Engineer: The target is the GIY-YIG domain of UvrABC system protein C from Prochlorococcus marinus: KSSGCYLFKDIDNNLLYIGKSKKLRSRVSSYFNNYSDLTPRLSLMVRQITEIEIIVTDSEYEALNLESNLIKTNKPYFNI

The starting design is an antibody Fv: VH: QITLKESGPTLVKPTQTLTLTCTVSGFSLTSYSVHWIRQPPGKALEWLGVISSDGYELYNAAFMSRLTITKDNSKNQVVLTMNNMDPVDTATYYCARLRSGTRTLAYWGQGTLVTVSS VL: DIQMTQSPSSLSASVGDRVTITCKASQDIDKFLAWYQQKPGKAPKLLIYDASKLQTGVPDRFSGSGYGTDFTFTISSLQPEDIATYFCQQKLFRPFTFGQGTKLEIK

How does it sit?

Analyst: All structures and binding outcomes here are computed predictions, not measurements. Numbering is sequential along each chain; H: and L: mark the heavy and light chains, and target residues have no prefix.

The heavy chain surrounds a target loop, with H:Val50 and H:Ser52 against Ile11, and H:Ser33 and H:His35 hydrogen bonding to Asp12. H:Arg103 forms a salt bridge with Asp10, and L:Arg94 pairs with both aspartates. L:Phe32, L:Leu92 and L:Phe93 cover a patch comprising helical Leu44 and Gln48 and loop residues Tyr77 and Phe78.

Engineer: The first candidate is H:E57V, where the glutamate only grazes Ile11. What happens?

Analyst: Predicted binding is about the same, so the starting design remains the baseline, the running best. Valine also just grazes Ile11, suggesting that this position contributes little.

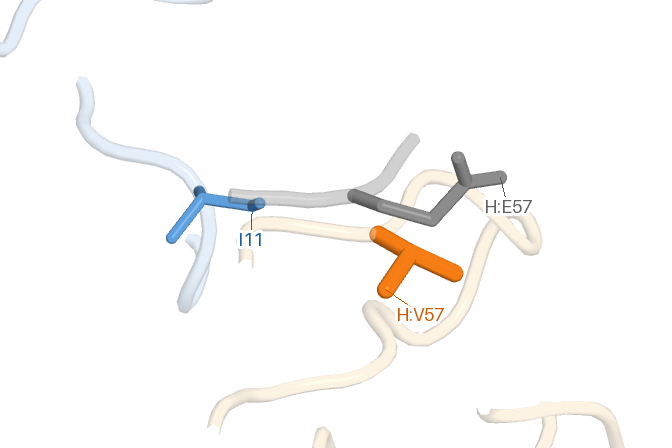
H:E57V beside Ile11, with the old side chain gray, the new one orange and the target blue. The close-ups each come from a single predicted structure, whose polar contacts are dashed; the text follows the consensus of the predictions, so the two can differ.

Engineer: What about L:F93G? That phenylalanine rests against Leu44, Arg47 and Gln48.

Analyst: It comes out ahead in the prediction and becomes the baseline. Glycine hardly meets the helix, but L:Arg94 now lies against Gln48 and H:Leu58 against Ile11. Removing the bulky ring may let the surrounding loops settle more closely.

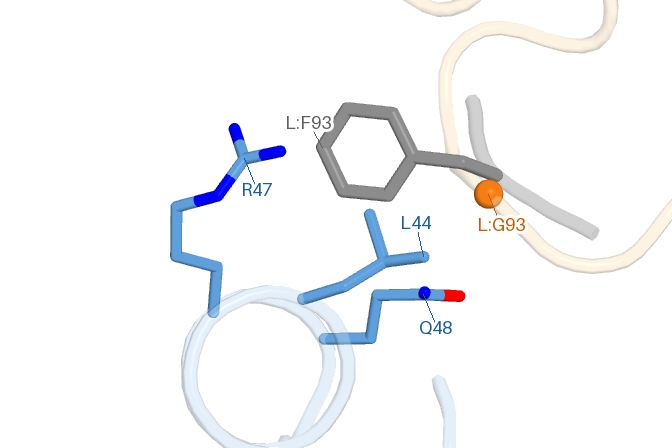
L:F93G with target Leu44, Arg47 and Gln48.

Engineer: And L:R94S, replacing the arginine that pairs with Asp10 and Asp12 and contacts Gln48?

Analyst: That change is expected to hurt and is dropped. Serine makes no lasting contact, the pose shifts, and the third heavy-chain loop loses backbone hydrogen bonds to Asn14 and Tyr77. Serine may be too short to support this part of the interface.

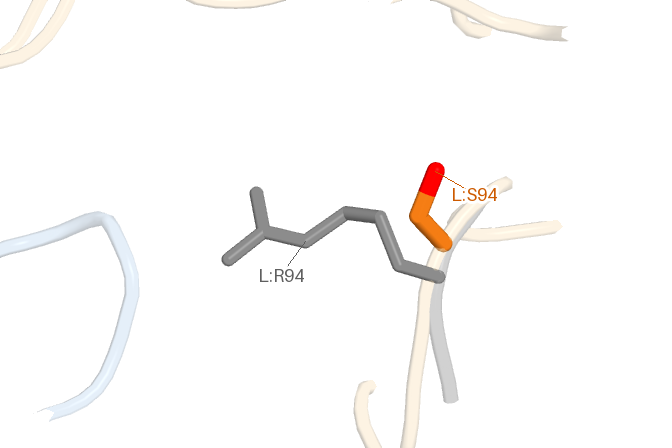
L:R94S, with the old binder laid onto the new pose and no target residue near enough to draw.

Engineer: H:Thr102 has a backbone hydrogen bond to Asn14. How does H:T102N fare?

Analyst: The prediction is level, and the baseline stands. Asparagine keeps that bond and adds one to Tyr77, while L:Lys53 approaches the similarly charged Lys75. The two effects may offset each other.

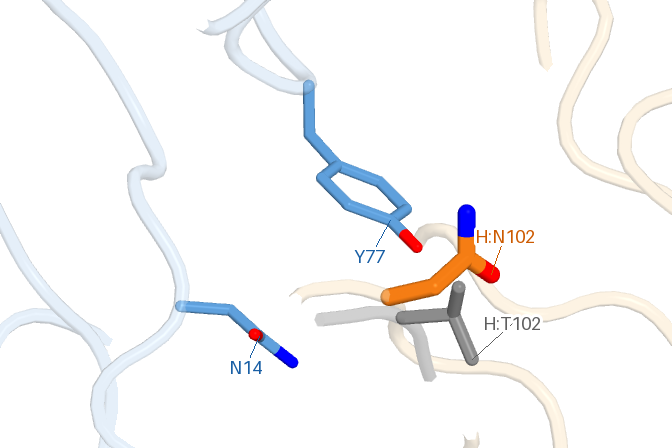
H:T102N with target Asn14 and Tyr77.

Engineer: Suppose H:E57Y, H:T102L and L:Q27I come together. The old residues respectively brush Ile11, bond to Asn14 through the backbone, and brush Leu44.

Analyst: This candidate is a poorer predicted binder and is set aside. H:Leu102 loses the Asn14 bond, while the other new residues stay marginal. Packing of H:Leu58 on Ile11 and L:Leu92 on Leu44 also disappears. Looser packing could be responsible, but no single change can be blamed.

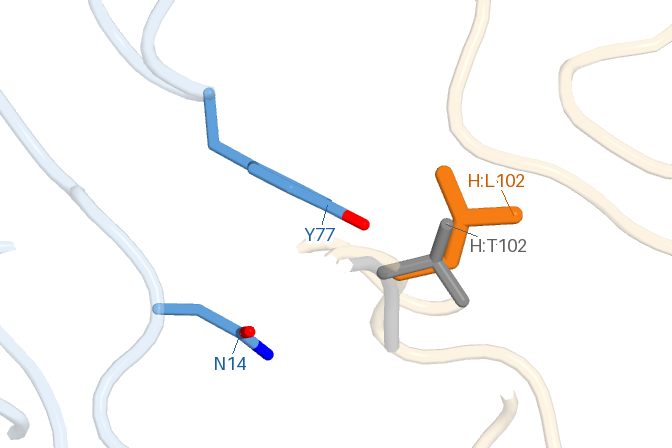
H:T102L with target Asn14 and Tyr77.

Engineer: What of H:L58M, H:L98F and L:L92I? H:Leu58 contacts Ile11, H:Leu98 contacts Asp12, and L:Leu92 lies against Leu44 and Phe78 with a backbone bond to Gln48.

Analyst: Together they come out behind in the prediction, so none is kept. L:Ile92 preserves its contacts, but H:Met58 barely reaches Ile11. H:Phe98 spreads onto Asn14, and its loop loses backbone bonds to Asn14 and Tyr77. Crowding by the ring is plausible, though not isolated.

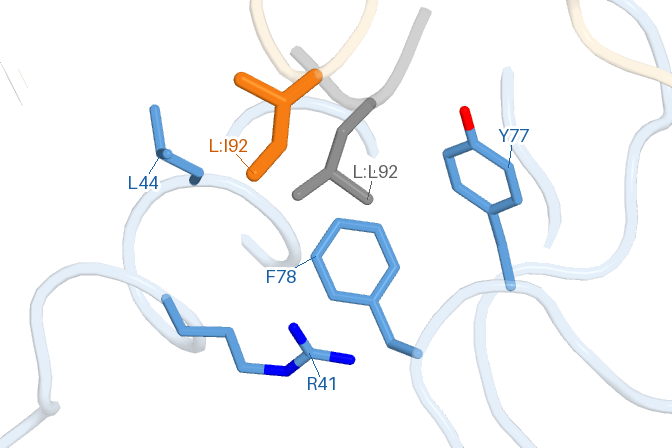
L:L92I with target Arg41, Leu44, Tyr77 and Phe78.

Engineer: And L:Q27I alone, where glutamine skims Leu44?

Analyst: It is expected to make little difference and is not kept. Isoleucine skims Leu44 too. The earlier setback involving this change therefore probably arose from its heavy-chain partners or from the combination.

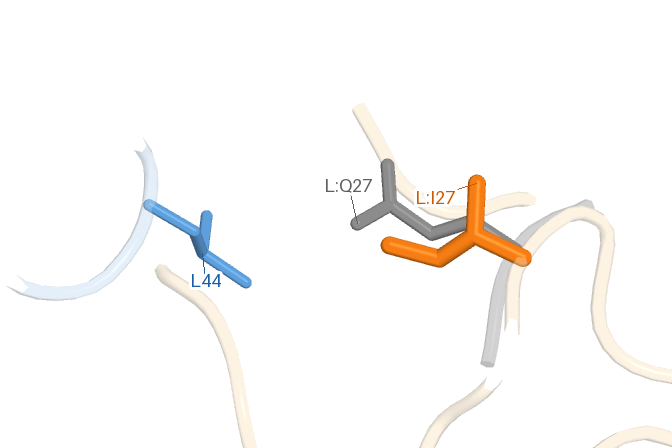
L:Q27I with target Leu44.

Engineer: How about L:R94Q, again replacing the arginine that meets Asp10, Asp12 and Gln48?

Analyst: It comes out even in the prediction, and arginine stays. Glutamine gives up both salt bridges and makes a backbone hydrogen bond to Arg47. Positive charge thus seems dispensable here; the contrast with serine may reflect the value of a longer polar side chain.

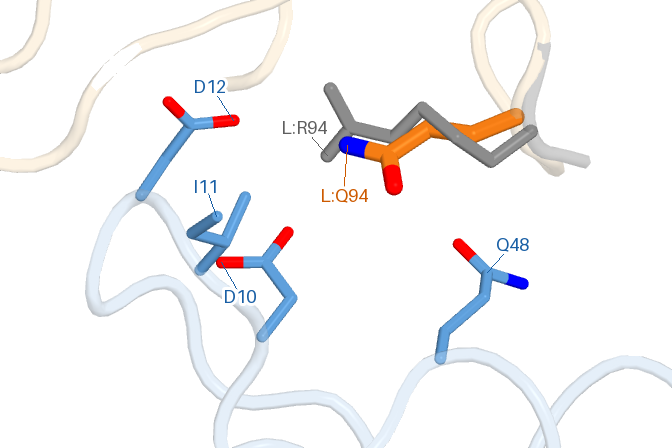
L:R94Q with target Asp10, Ile11, Asp12 and Gln48.

Engineer: Next come H:S52A, H:L98H and H:R103G together. The serine touches Ile11, the leucine Asp12, and the arginine Asp10, Gln48 and Tyr77.

Analyst: That is a far poorer predicted binder, and the baseline holds. No reliable pose emerges, so there are no new contacts to read. Losing an arginine that links separate target segments is a plausible cause, but the other changes may contribute.

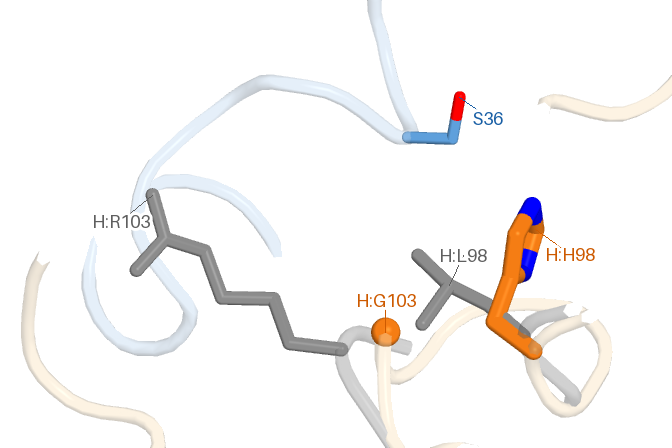
H:R103G and H:L98H near target Ser36, with the old binder laid onto the new pose.

Engineer: What does H:E57A do, given the glutamate's faint contact with Ile11?

Analyst: Predicted binding hardly moves, and the change is not adopted. Alanine is as peripheral as valine was, so the negative charge appears unimportant.

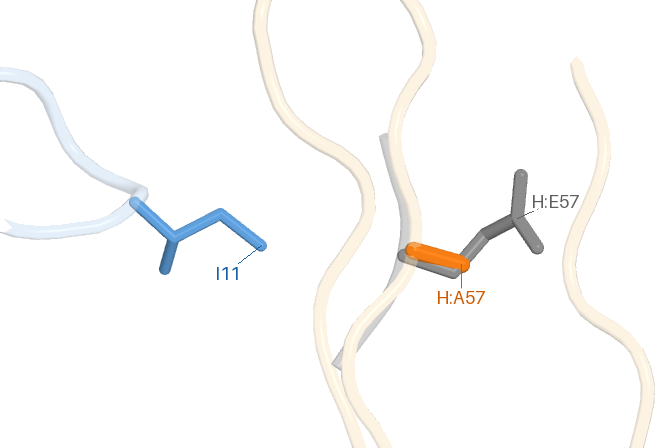
H:E57A with target Ile11.

Engineer: And H:S52K, at the serine lying against Ile11?

Analyst: It is expected to hurt greatly and is discarded. The binder can no longer be placed with confidence. A long, charged lysine probably cannot fit where the small serine meets this hydrophobic residue.

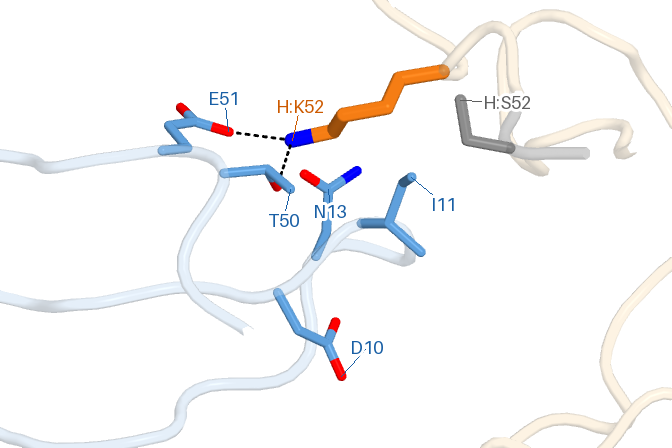
H:S52K with target Asp10, Ile11, Asn13, Thr50 and Glu51.

Engineer: Consider H:R99Y, H:R103Y and L:L92A. H:Arg99 has no stable contact, H:Arg103 engages Asp10, Gln48 and Tyr77, and L:Leu92 meets Leu44, Gln48 and Phe78.

Analyst: This candidate falls far behind in the prediction and is dropped, again without a dependable pose. Tyrosine cannot reproduce the salt bridge, and alanine offers less hydrophobic surface. Both candidates that replace H:Arg103 fare badly, although neither isolates it.

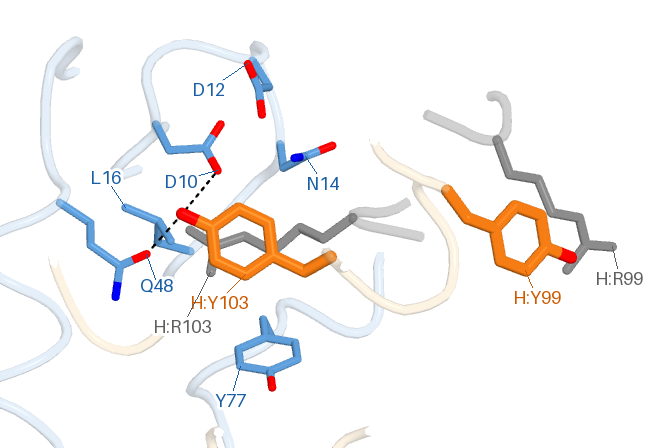
H:R103Y and H:R99Y with target residues including Asp10, Gln48 and Tyr77.

Engineer: What about H:Y56K, H:E57T and L:K91H? Both heavy-chain residues graze Ile11, and the light-chain lysine grazes Tyr77.

Analyst: This is a better predicted binder, and all three changes enter the baseline. H:Lys56 lies against Ile11, presumably using its hydrocarbon stem, while L:His91 both packs against Tyr77 and hydrogen bonds to it. H:Thr57 stays peripheral, and H:Thr102 loses its Asn14 bond. The new contacts may explain the gain, but the credit cannot be divided.

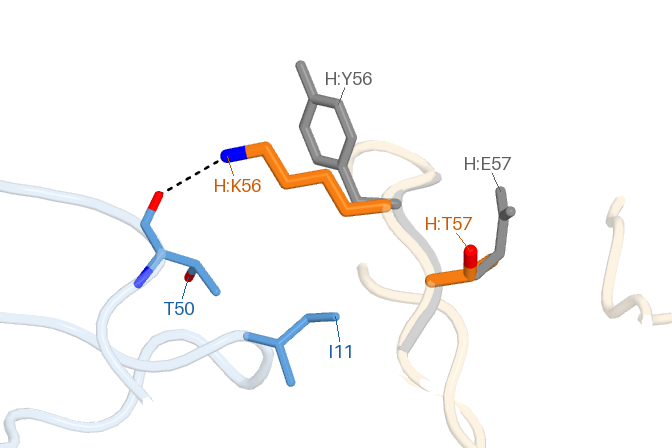
H:Y56K and H:E57T with target Ile11 and Thr50.

Engineer: L:Leu92 now touches Tyr77 as well as Leu44, Phe78 and Gln48. How does L:L92I do alone?

Analyst: It roughly ties in the prediction, so leucine remains. Isoleucine loses Tyr77 but keeps the rest, and H:Thr102 regains its Asn14 bond. An equally large hydrophobic side chain seems sufficient.

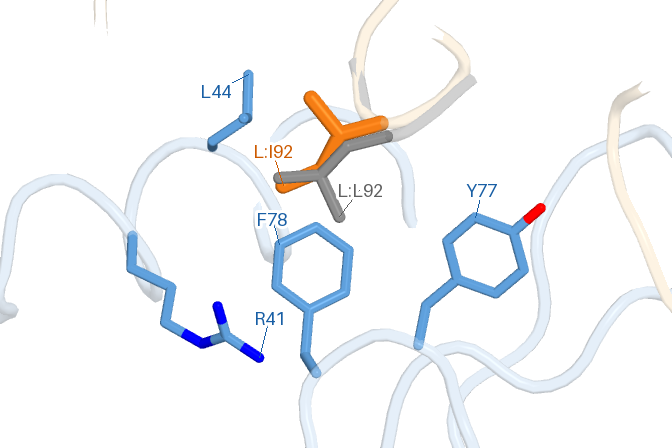
L:L92I among target Arg41, Leu44, Tyr77 and Phe78.

Engineer: And L:Q27F, at the glutamine that scarcely reaches Leu44?

Analyst: It is expected to help slightly and joins the baseline. Phenylalanine rests on Pro40 and Leu44. Its broad ring apparently covers a hydrophobic helix surface that glutamine and isoleucine only approach.

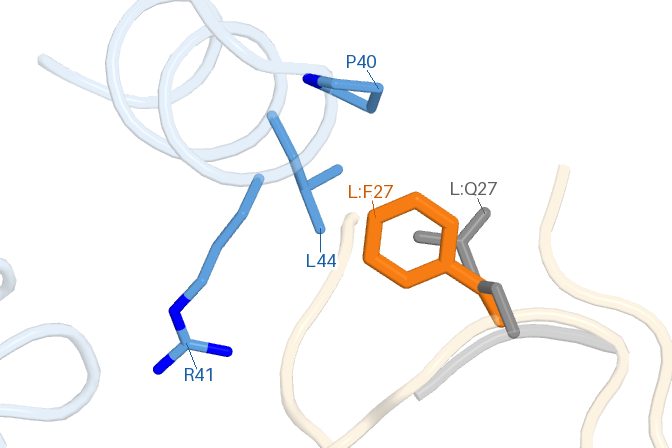
L:Q27F with target Pro40, Arg41 and Leu44.

Engineer: L:Phe32 sits against Tyr77. What follows from L:F32Y?

Analyst: Predicted binding is essentially unchanged, and phenylalanine stays. Tyrosine retains the packing and adds a hydrogen bond to the Tyr77 backbone. That bond may only repay the cost of taking the hydroxyl out of water.

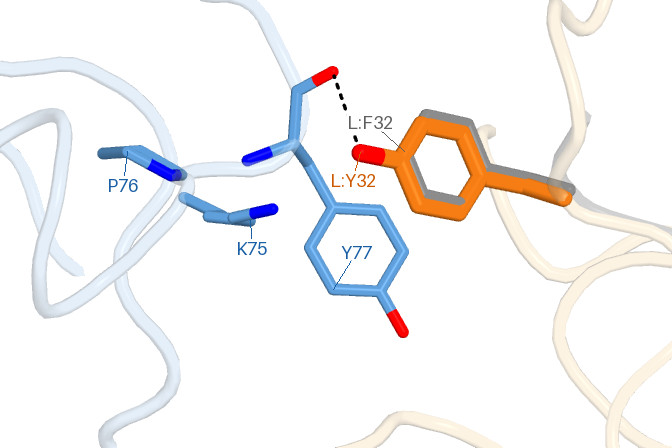
L:F32Y with target Lys75, Pro76 and Tyr77.

Engineer: How about L:L92V, at the leucine against Leu44, Tyr77 and Phe78?

Analyst: The prediction puts it behind, so it is not kept. Valine retains Leu44, Phe78 and the Gln48 backbone bond but loses Tyr77. Isoleucine loses that contact without penalty, so valine's smaller volume is the likelier explanation.

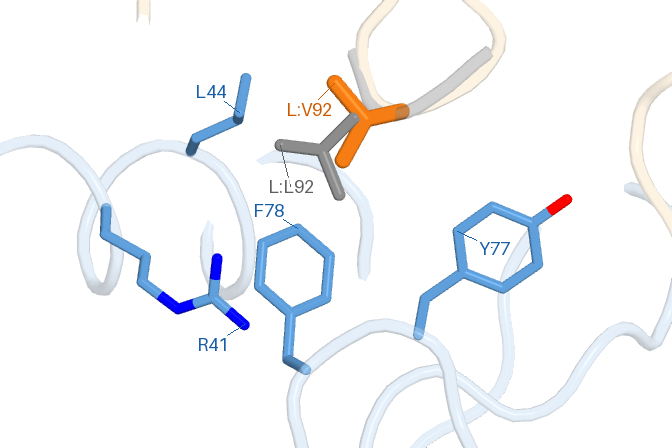
L:L92V with target Arg41, Leu44, Tyr77 and Phe78.

Engineer: And L:F27M, replacing the ring on Pro40 and Leu44?

Analyst: Methionine makes a poorer predicted binder, and the ring stays. It reaches both residues, while L:Leu92 loses Tyr77. Those contacts do not clearly explain the result; a flexible chain may simply cover the helix less well.

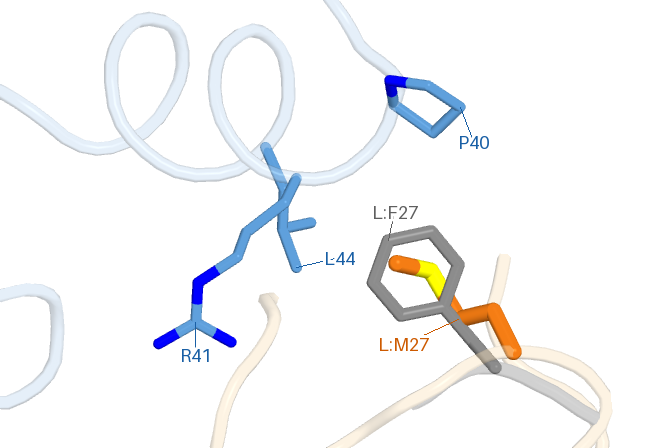
L:F27M with target Pro40, Arg41 and Leu44.

Engineer: With L:Phe27 present, what does L:L92I do? The leucine still meets Leu44, Gln48, Tyr77 and Phe78.

Analyst: It is again neutral in the prediction, leaving the baseline intact. Only the Tyr77 contact goes, which supports size mattering more than branching here.

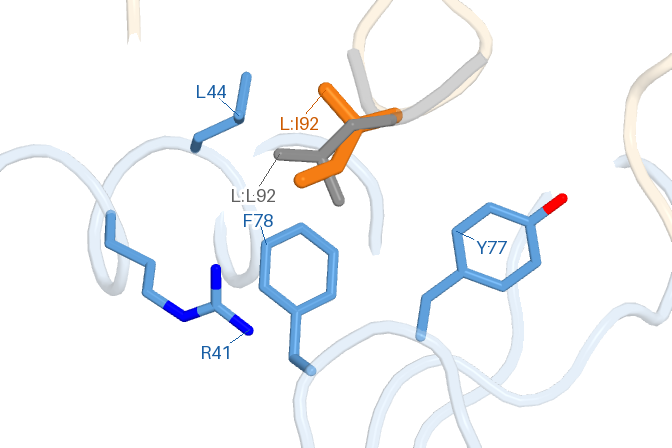
L:L92I beside target Arg41, Leu44, Tyr77 and Phe78.

Engineer: Which design is best overall?

Analyst: The one carrying H:Y56K, H:E57T, L:Q27F, L:K91H and L:F93G. It is a far better predicted binder than the start, with moderate confidence in its interface. Its sequence is: VH: QITLKESGPTLVKPTQTLTLTCTVSGFSLTSYSVHWIRQPPGKALEWLGVISSDGKTLYNAAFMSRLTITKDNSKNQVVLTMNNMDPVDTATYYCARLRSGTRTLAYWGQGTLVTVSS VL: DIQMTQSPSSLSASVGDRVTITCKASFDIDKFLAWYQQKPGKAPKLLIYDASKLQTGVPDRFSGSGYGTDFTFTISSLQPEDIATYFCQQHLGRPFTFGQGTKLEIK

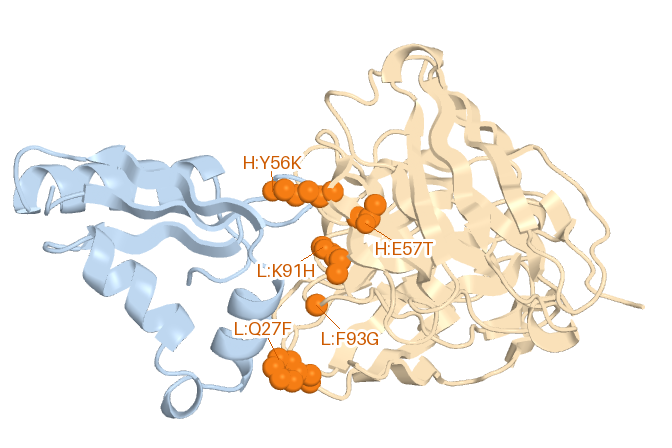
The whole final complex, with the target pale blue, the binder pale orange and side chains that differ from the start as orange spheres.

Engineer: What does this target want from a binder?

Analyst: Around the Asp10 to Asp12 loop, the predictions favor polar partners for the acids and close packing on Ile11. H:Ser33 and H:His35 bond to Asp12, with H:Leu98 alongside, while H:Val50, a small H:Ser52, H:Lys56 and H:Leu58 surround Ile11. H:Arg103 links Asp10 to Gln48 and Tyr77 and looks worth preserving, though the evidence comes from combined changes. Position L:94 suits a long polar residue, arginine or glutamine.

On the helix and aromatic patch, they favor a ring at L:27, leucine or isoleucine at L:92, and glycine over phenylalanine at L:93. Tyr77 accepts phenylalanine or tyrosine at L:32 and also meets L:His91, while L:Asp30 pairs with Arg41.

The predictions argue against lysine at H:52, serine at L:94, valine at L:92, and trading the L:27 ring for methionine. Small substitutions at H:57 or an extra hydrogen bond to Tyr77 are expected to offer little on their own.